# Side-chain replacements in a nanobody against a Niabella response regulatory domain

The target is a response regulatory domain-containing protein from Niabella.

Target sequence: MKKDVLIIEDDNDTGYLVAYVLKGAHYEVRRGASASDLEFELSAKLPDVILLDIMLPDGNGIDLCRKIKKSKLTSHIPVIIMSAHQSGNLEAARADGFINKTFRIMEVIASVKRVC

Starting nanobody, numbered sequentially along the chain: QVQLVESGGGSVQAGGSLRLSCAASGTTDDILALGWFRQAPGKEREGVAALRTLTGSTYYADSVKGRFTVSLDNAKNTVYLQMNSLKPEDTALYYCAALVRYVTDLSDPSLYDYWGQGTQVTVSA

Computed backbone of the complex, before any changes:
């Protein structure tokens, strides 16, 4: 069956493109725009992978990734952080992958395949 | 490989209008954004207007908002810049540019992958 990808990104252009690319690669895709949306979608159905923006209107993706990884219910879910900067200081997130927001389409697909 | 050819430049009096065209050819399915930039003598190249091909989202520099409109004809792979209420300060060499990568800042010329040769716009007082 198709893998389910949850995208948490408040910028519609970014979210639309990433969803478009992953749907074309035969993933099921759900989108949210906030930390609150992340909580709602996780309570509804656990995804196979989460793509999570650092900068959200009501939270920080690094903190949310840590929370996901500490919970027994969600710690198994791969989390890919999406970042506008290649700062290199994202070690505290314990994320399973990273996507720079300056990307080619195939990089998104490759990142998801590597963790699923 | 994308090739971009601008047209429609020329001379006009202040208050007038011009429409620039940029025809894209080559691997145009890879284009994620098309933008217009300008460079006046002695100044840095600056972003004027841009359009994302999938969502239709637009960017406009503050100096041109309400006067300039960017649009795309997908069937012709041609982006347009309608320039109304032109001012002498709009005098510049105008360039078309394309992105084949996703970037968040459409105004930054250093991020664009392909460029046209430019078309001159001259606005006299």

Every structure and effect reported here comes from a computed prediction of the interface, not from measurement.

## CDR2 and CDR3 around target Asp13

The first variant of the binder, p.Ser57Lys + p.Tyr102Phe, is expected to weaken binding greatly relative to the starting nanobody, which remains the working design. Binder Ser57 in CDR2 originally hydrogen-bonds to target Asp13. Binder Tyr102 in CDR3 hydrogen-bonds to target Asp11 and Thr14, rests against Asp13, Thr14, Leu17 and Phe103, and pairs its backbone with that of Phe103. Both replacements remove a hydroxyl, but the variant has no reliable docked position and the loss cannot be assigned to either.

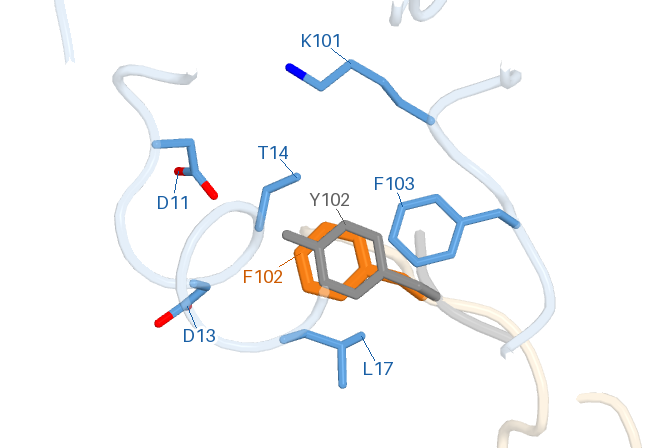
The p.Tyr102Phe replacement is shown with target Asp11, Asp13, Thr14, Leu17 and Phe103, with the old side chain gray, the new one orange and target residues blue. Each close-up shows one of several predicted models, with close polar atoms joined by dashes; the text follows the consensus of the predictions, so the two can differ.

Predicted binding for p.Arg52His is far weaker than for the working design. Binder Arg52 in CDR2 lies against target Asp13 and forms a salt bridge with it, whereas the histidine variant cannot be placed with confidence. Histidine is shorter and mostly uncharged at neutral pH, so it probably cannot sustain the ion pair.

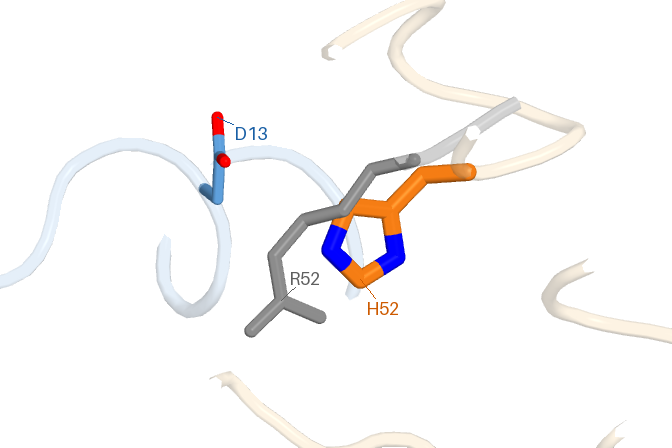
The p.Arg52His replacement is shown beside target Asp13.

With p.Arg52Val + p.Ser57Pro installed, the nanobody is predicted to be a much poorer binder. The salt bridge donor and a hydrogen bond donor to target Asp13 disappear together, and no dependable complex emerges. Proline may also distort CDR2, although the two effects are not separated.

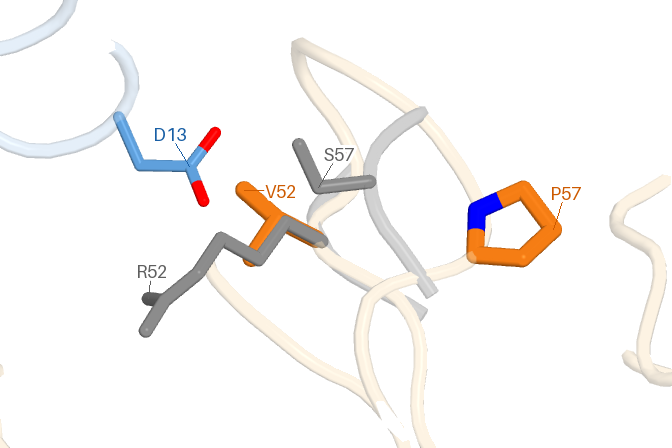
The p.Arg52Val + p.Ser57Pro variant is overlaid on the earlier design's pose near target Asp13.

The modelled interface of p.Leu54Gly + p.Tyr102Asp is far worse than that of the working design. Glycine removes the CDR2 side chain that touches target Tyr20, while aspartate swaps the CDR3 ring for a negative charge near target Asp11 and Asp13. Lost packing and repulsion are both plausible, but the binding geometry is too uncertain to show either.

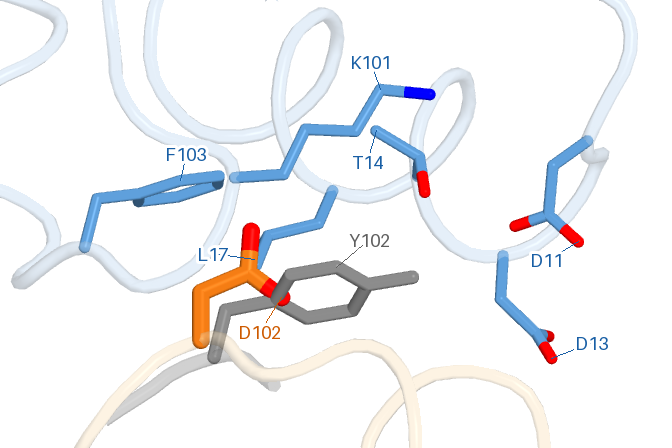
The p.Tyr102Asp replacement is overlaid on the earlier pose among target Asp11, Asp13, Thr14, Leu17 and Phe103.

On its own, p.Ser57Leu is expected to weaken binding sharply. Leucine cannot reproduce the serine's hydrogen bond to target Asp13, and the variant has no trustworthy placement. The position appears to suit a small polar group better than a bulky hydrocarbon beside the carboxylate.

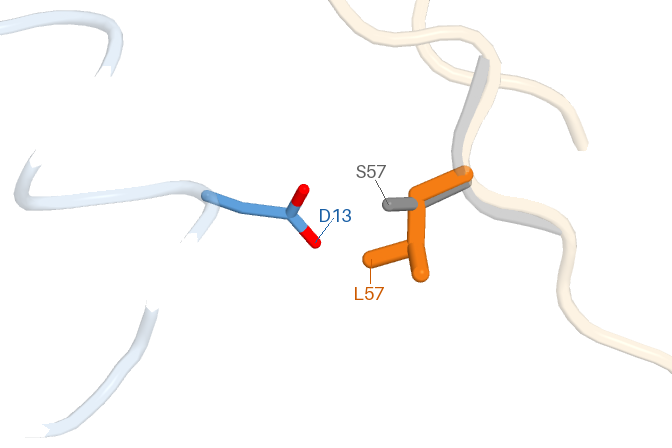
The p.Ser57Leu replacement is overlaid on the earlier pose next to target Asp13.

## The target's Thr102–Arg104 loop and the adjoining acidic patch

Predicted binding for p.Val100Glu + p.Arg101Tyr is weaker than for the working design. In CDR3, binder residue 100 only grazes target Arg104 as either valine or glutamate, so the new charge gains no salt bridge. Binder Tyr101 keeps the arginine's contact with target Arg104 and adds one with Thr102. These contacts do not explain the decline.

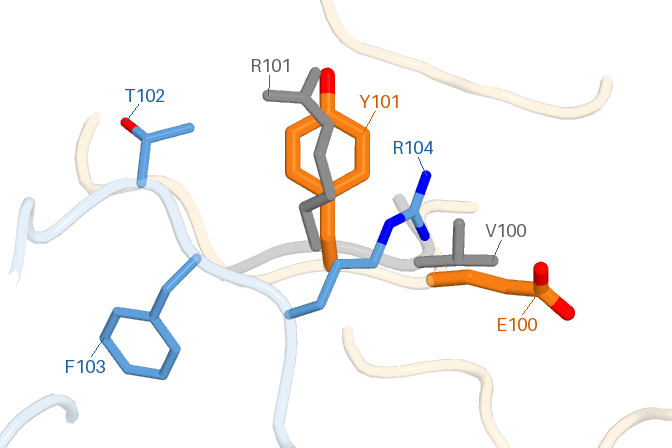
The p.Val100Glu + p.Arg101Tyr replacements are shown with target Thr102, Phe103 and Arg104.

Carrying p.Ser57Ile, the nanobody is predicted to be a far inferior binder. As with leucine, the hydroxyl that bonds to target Asp13 is gone and no reliable complex is obtained. The agreement between two aliphatic residues suggests a need for polarity, small size or both.

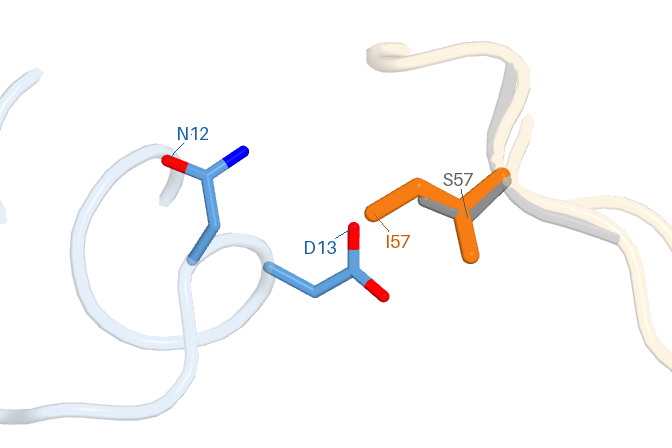
The p.Ser57Ile replacement is overlaid on the earlier pose near target Asn12 and Asp13.

For p.Tyr102Arg, the computed interface is much worse than the working design's. A positive charge might seem suited to target Asp11 and Asp13, yet the variant cannot be docked convincingly. Arginine is probably a poor substitute for the ring that lies against target Thr14, Leu17 and Phe103.

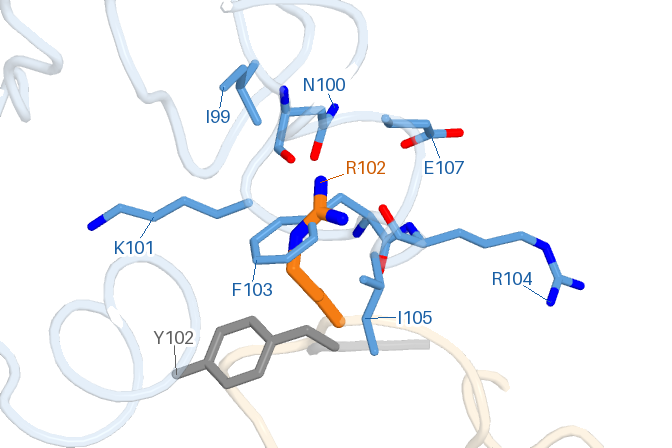
The p.Tyr102Arg replacement is overlaid on the earlier pose with target residues including Lys101, Phe103, Arg104 and Glu107.

The pair p.Arg52Ile + p.Tyr102His is expected to reduce binding severely. Isoleucine cannot form the salt bridge to target Asp13, and histidine offers target Leu17 and Phe103 a smaller, more polar ring. Either could contribute, and the variant's own contacts are unresolved. The starting sequence is still the working design.

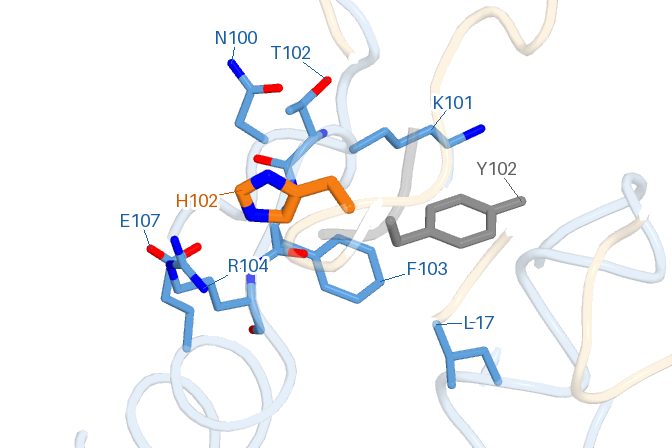
The p.Tyr102His replacement is overlaid on the earlier pose with target residues including Leu17, Thr102, Phe103 and Arg104.

## The target surface around Leu17 and Phe103

Predicted binding for p.Leu54Val is stronger than for the working design. Binder Leu54 contacts only target Tyr20, whereas valine meets Tyr16, Leu17 and Tyr20 along the target helix. Binder Leu32 in CDR1 also gains contact with target Leu17. The shorter, branched side chain seems to let both loops settle against the helix, and Val54 is carried forward.

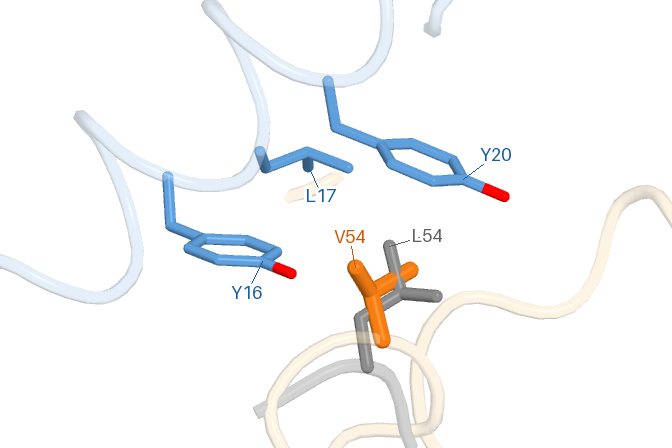
The p.Leu54Val replacement is shown with target Tyr16, Leu17 and Tyr20.

With p.Tyr102Phe added to this new working design, the nanobody is predicted to be a poorer binder. Phenylalanine preserves the ring packing and the backbone hydrogen bond to target Phe103, but loses the hydrogen bonds to target Asp11 and Thr14. Binder Thr55 also stops packing against target Asp13. The missing hydroxyl is the likely cost in this background, and the variant is set aside.

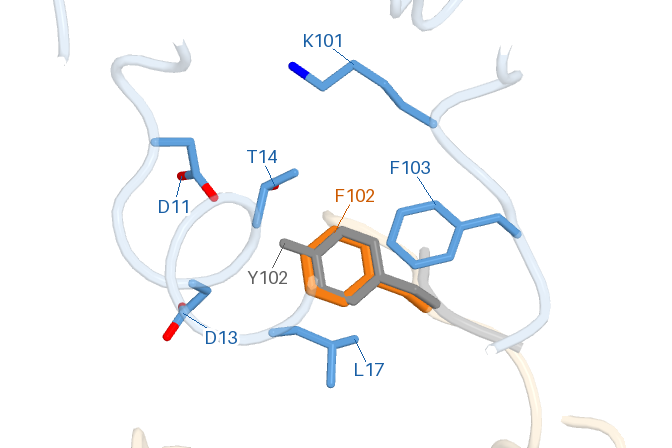
The p.Tyr102Phe replacement is shown among target Asp11, Asp13, Thr14, Leu17 and Phe103.

The modelled interface of p.Arg101Lys + p.Tyr102Phe is better than that of the working design. Binder Phe102 again keeps the packing and backbone bond while giving up the hydroxyl's bonds. Binder Arg101 touches target Thr102, Phe103 and Arg104 in the working design, and lysine retains only Thr102 and Arg104.

Because p.Tyr102Phe alone is unfavorable, the lysine makes the difference, at least alongside phenylalanine. Its slimmer tip may fit the target loop more easily, but the contacts offer no clear explanation, and it is not examined alone. Both replacements enter the working design.

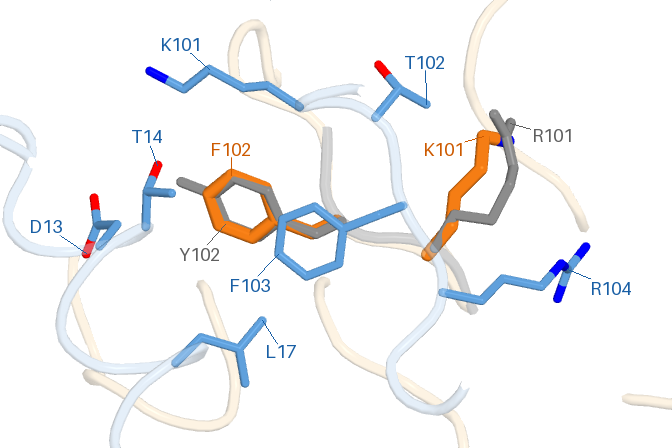
The p.Arg101Lys + p.Tyr102Phe replacements are shown with target Asp13, Thr14, Leu17, Thr102, Phe103 and Arg104.

## CDR2 along the target helix

In the updated background, p.Arg52His is expected to weaken binding greatly. Histidine makes only marginal contact with target Asp13, where arginine provides both packing and a salt bridge. This supports the inference that the position needs reach and positive charge, and binder Arg52 stays.

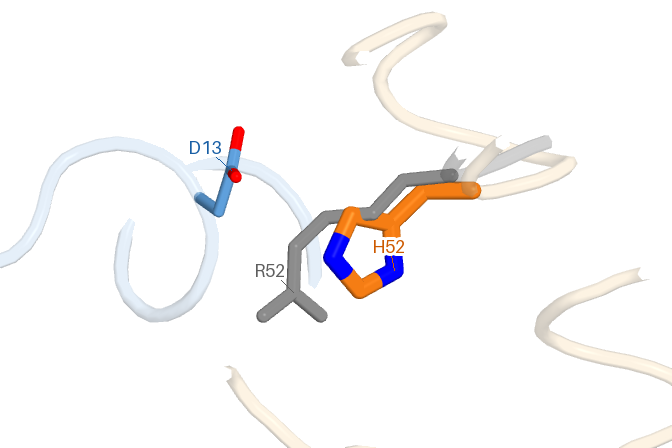
The p.Arg52His replacement is shown next to target Asp13.

Computed binding strength for p.Thr55Gln is higher than for the working design. Both residues lie against target Asp13 and Tyr16, but the hydrogen bond moves from the side chain of Asp13 to its backbone. The longer glutamine may help by finding a separate partner, leaving the carboxylate to binder Arg52 and Ser57. Gln55 is carried forward.

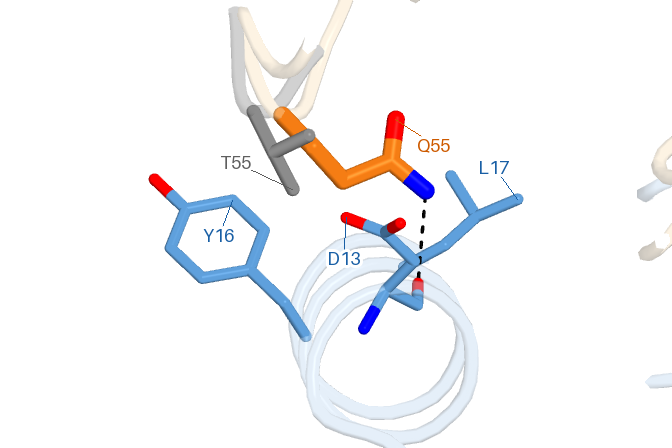
The p.Thr55Gln replacement is shown with target Asp13, Tyr16 and Leu17.

With p.Val54Leu + p.Gln55Ser in place, the nanobody is predicted to be a much weaker binder. Leucine again reaches only target Tyr20, giving up Tyr16 and Leu17. Serine still touches target Tyr16 but loses the packing and backbone hydrogen bond at Asp13. Both replacements thin the contact with the helix, their separate shares are unknown, and neither is kept.

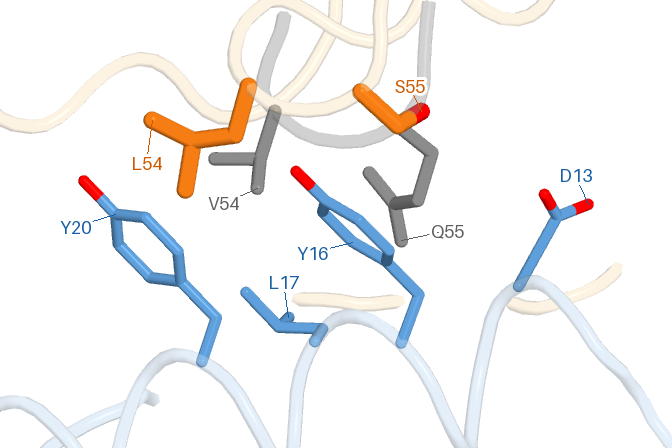
The p.Val54Leu + p.Gln55Ser replacements are shown with target Asp13, Tyr16, Leu17 and Tyr20.

## CDR3 and CDR1 at target Leu17, Phe103 and Ile105

For p.Phe102Leu, the predicted interface is far worse than the working design's. Leucine keeps contact with target Thr14, Leu17 and Phe103, along with the backbone hydrogen bond, but no longer packs against Asp13. Hydrophobicity alone appears insufficient, and a flat six-membered ring probably fills the site better. Binder Phe102 is retained.

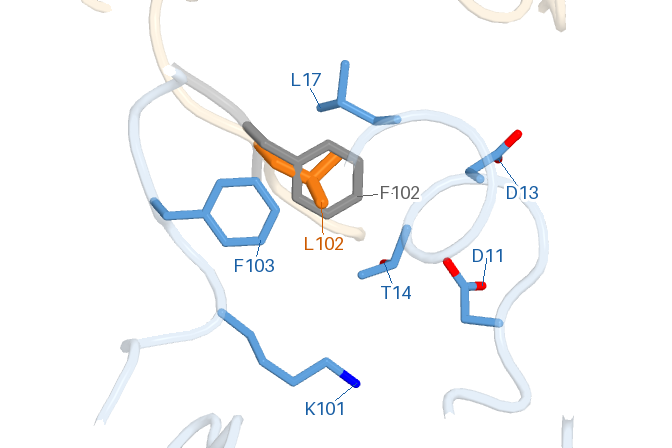
The p.Phe102Leu replacement is shown among target Asp11, Asp13, Thr14, Leu17 and Phe103.

The CDR1 replacement p.Leu32Tyr is expected to weaken binding by a wide margin. Binder Leu32 touches both target Leu17 and Ile105, whereas tyrosine keeps only Ile105 and the binder shifts on the target. The larger ring probably does not fit the space that leucine occupies.

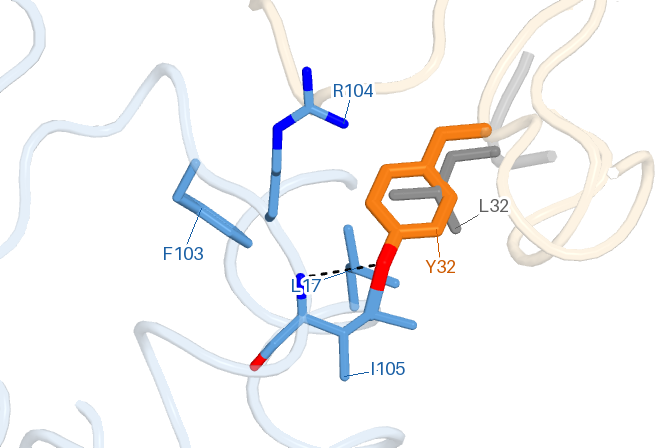
The p.Leu32Tyr replacement is shown with target Leu17, Phe103, Arg104 and Ile105.

Predicted binding for p.Leu32Phe is also far below that of the working design. The variant has no dependable placement to compare with leucine's contacts at target Leu17 and Ile105. Since phenylalanine lacks tyrosine's hydroxyl, ring size or shape is the likelier shared problem. Binder Leu32 is retained.

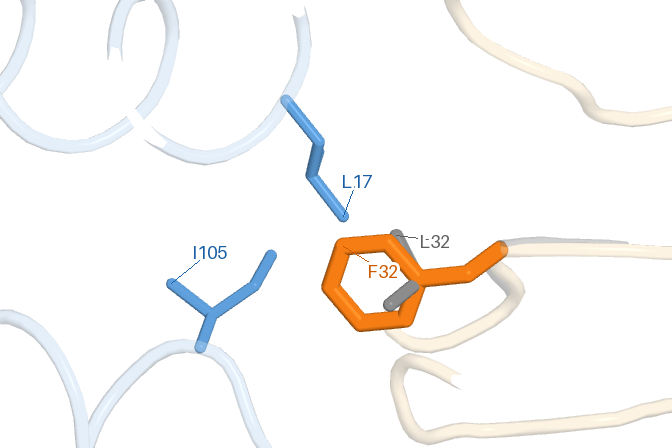
The p.Leu32Phe replacement is overlaid on the earlier pose near target Leu17 and Ile105.

## The whole interface

The best design overall is p.Leu54Val + p.Thr55Gln + p.Arg101Lys + p.Tyr102Phe. Its interface is modelled with confidence, and its predicted binding is far better than that of the starting nanobody.

Final sequence: QVQLVESGGGSVQAGGSLRLSCAASGTTDDILALGWFRQAPGKEREGVAALRTVQGSTYYADSVKGRFTVSLDNAKNTVYLQMNSLKPEDTALYYCAALVKFVTDLSDPSLYDYWGQGTQVTVSA

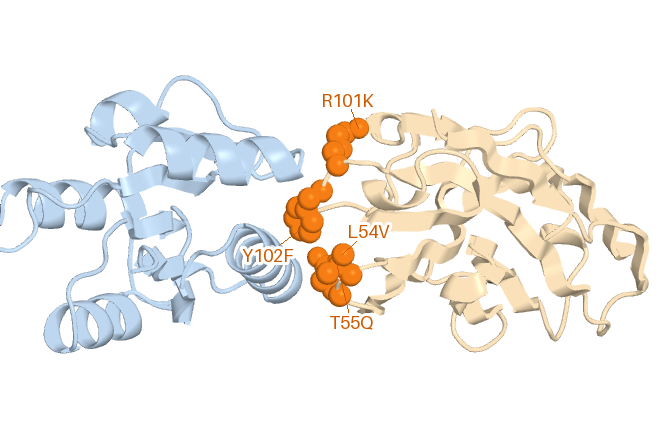
The final complex is shown with the target pale blue, the binder pale orange and the side chains that differ from the start as orange spheres.

The predictions favor a binder that surrounds target Asp13 with polar partners from CDR2: a long, positive Arg52 for the salt bridge, a small Ser57 for a side-chain hydrogen bond, and Gln55 to reach the backbone. Next to these, they favor modest aliphatic side chains, with binder Val54 against target Tyr16, Leu17 and Tyr20, and binder Leu32 against target Leu17 and Ile105.

In CDR3, they favor a six-membered aromatic ring at binder position 102, spanning target Asp13, Thr14, Leu17 and Phe103. Tyrosine is preferred to phenylalanine when binder residue 101 is arginine, but the best combination examined is Phe102 with Lys101, whose side chain rests on target Thr102.

The predictions argue against shorter, uncharged residues at binder position 52, bulky hydrocarbons at 57, aromatic rings at 32, and charged or aliphatic substitutes for the ring at 102.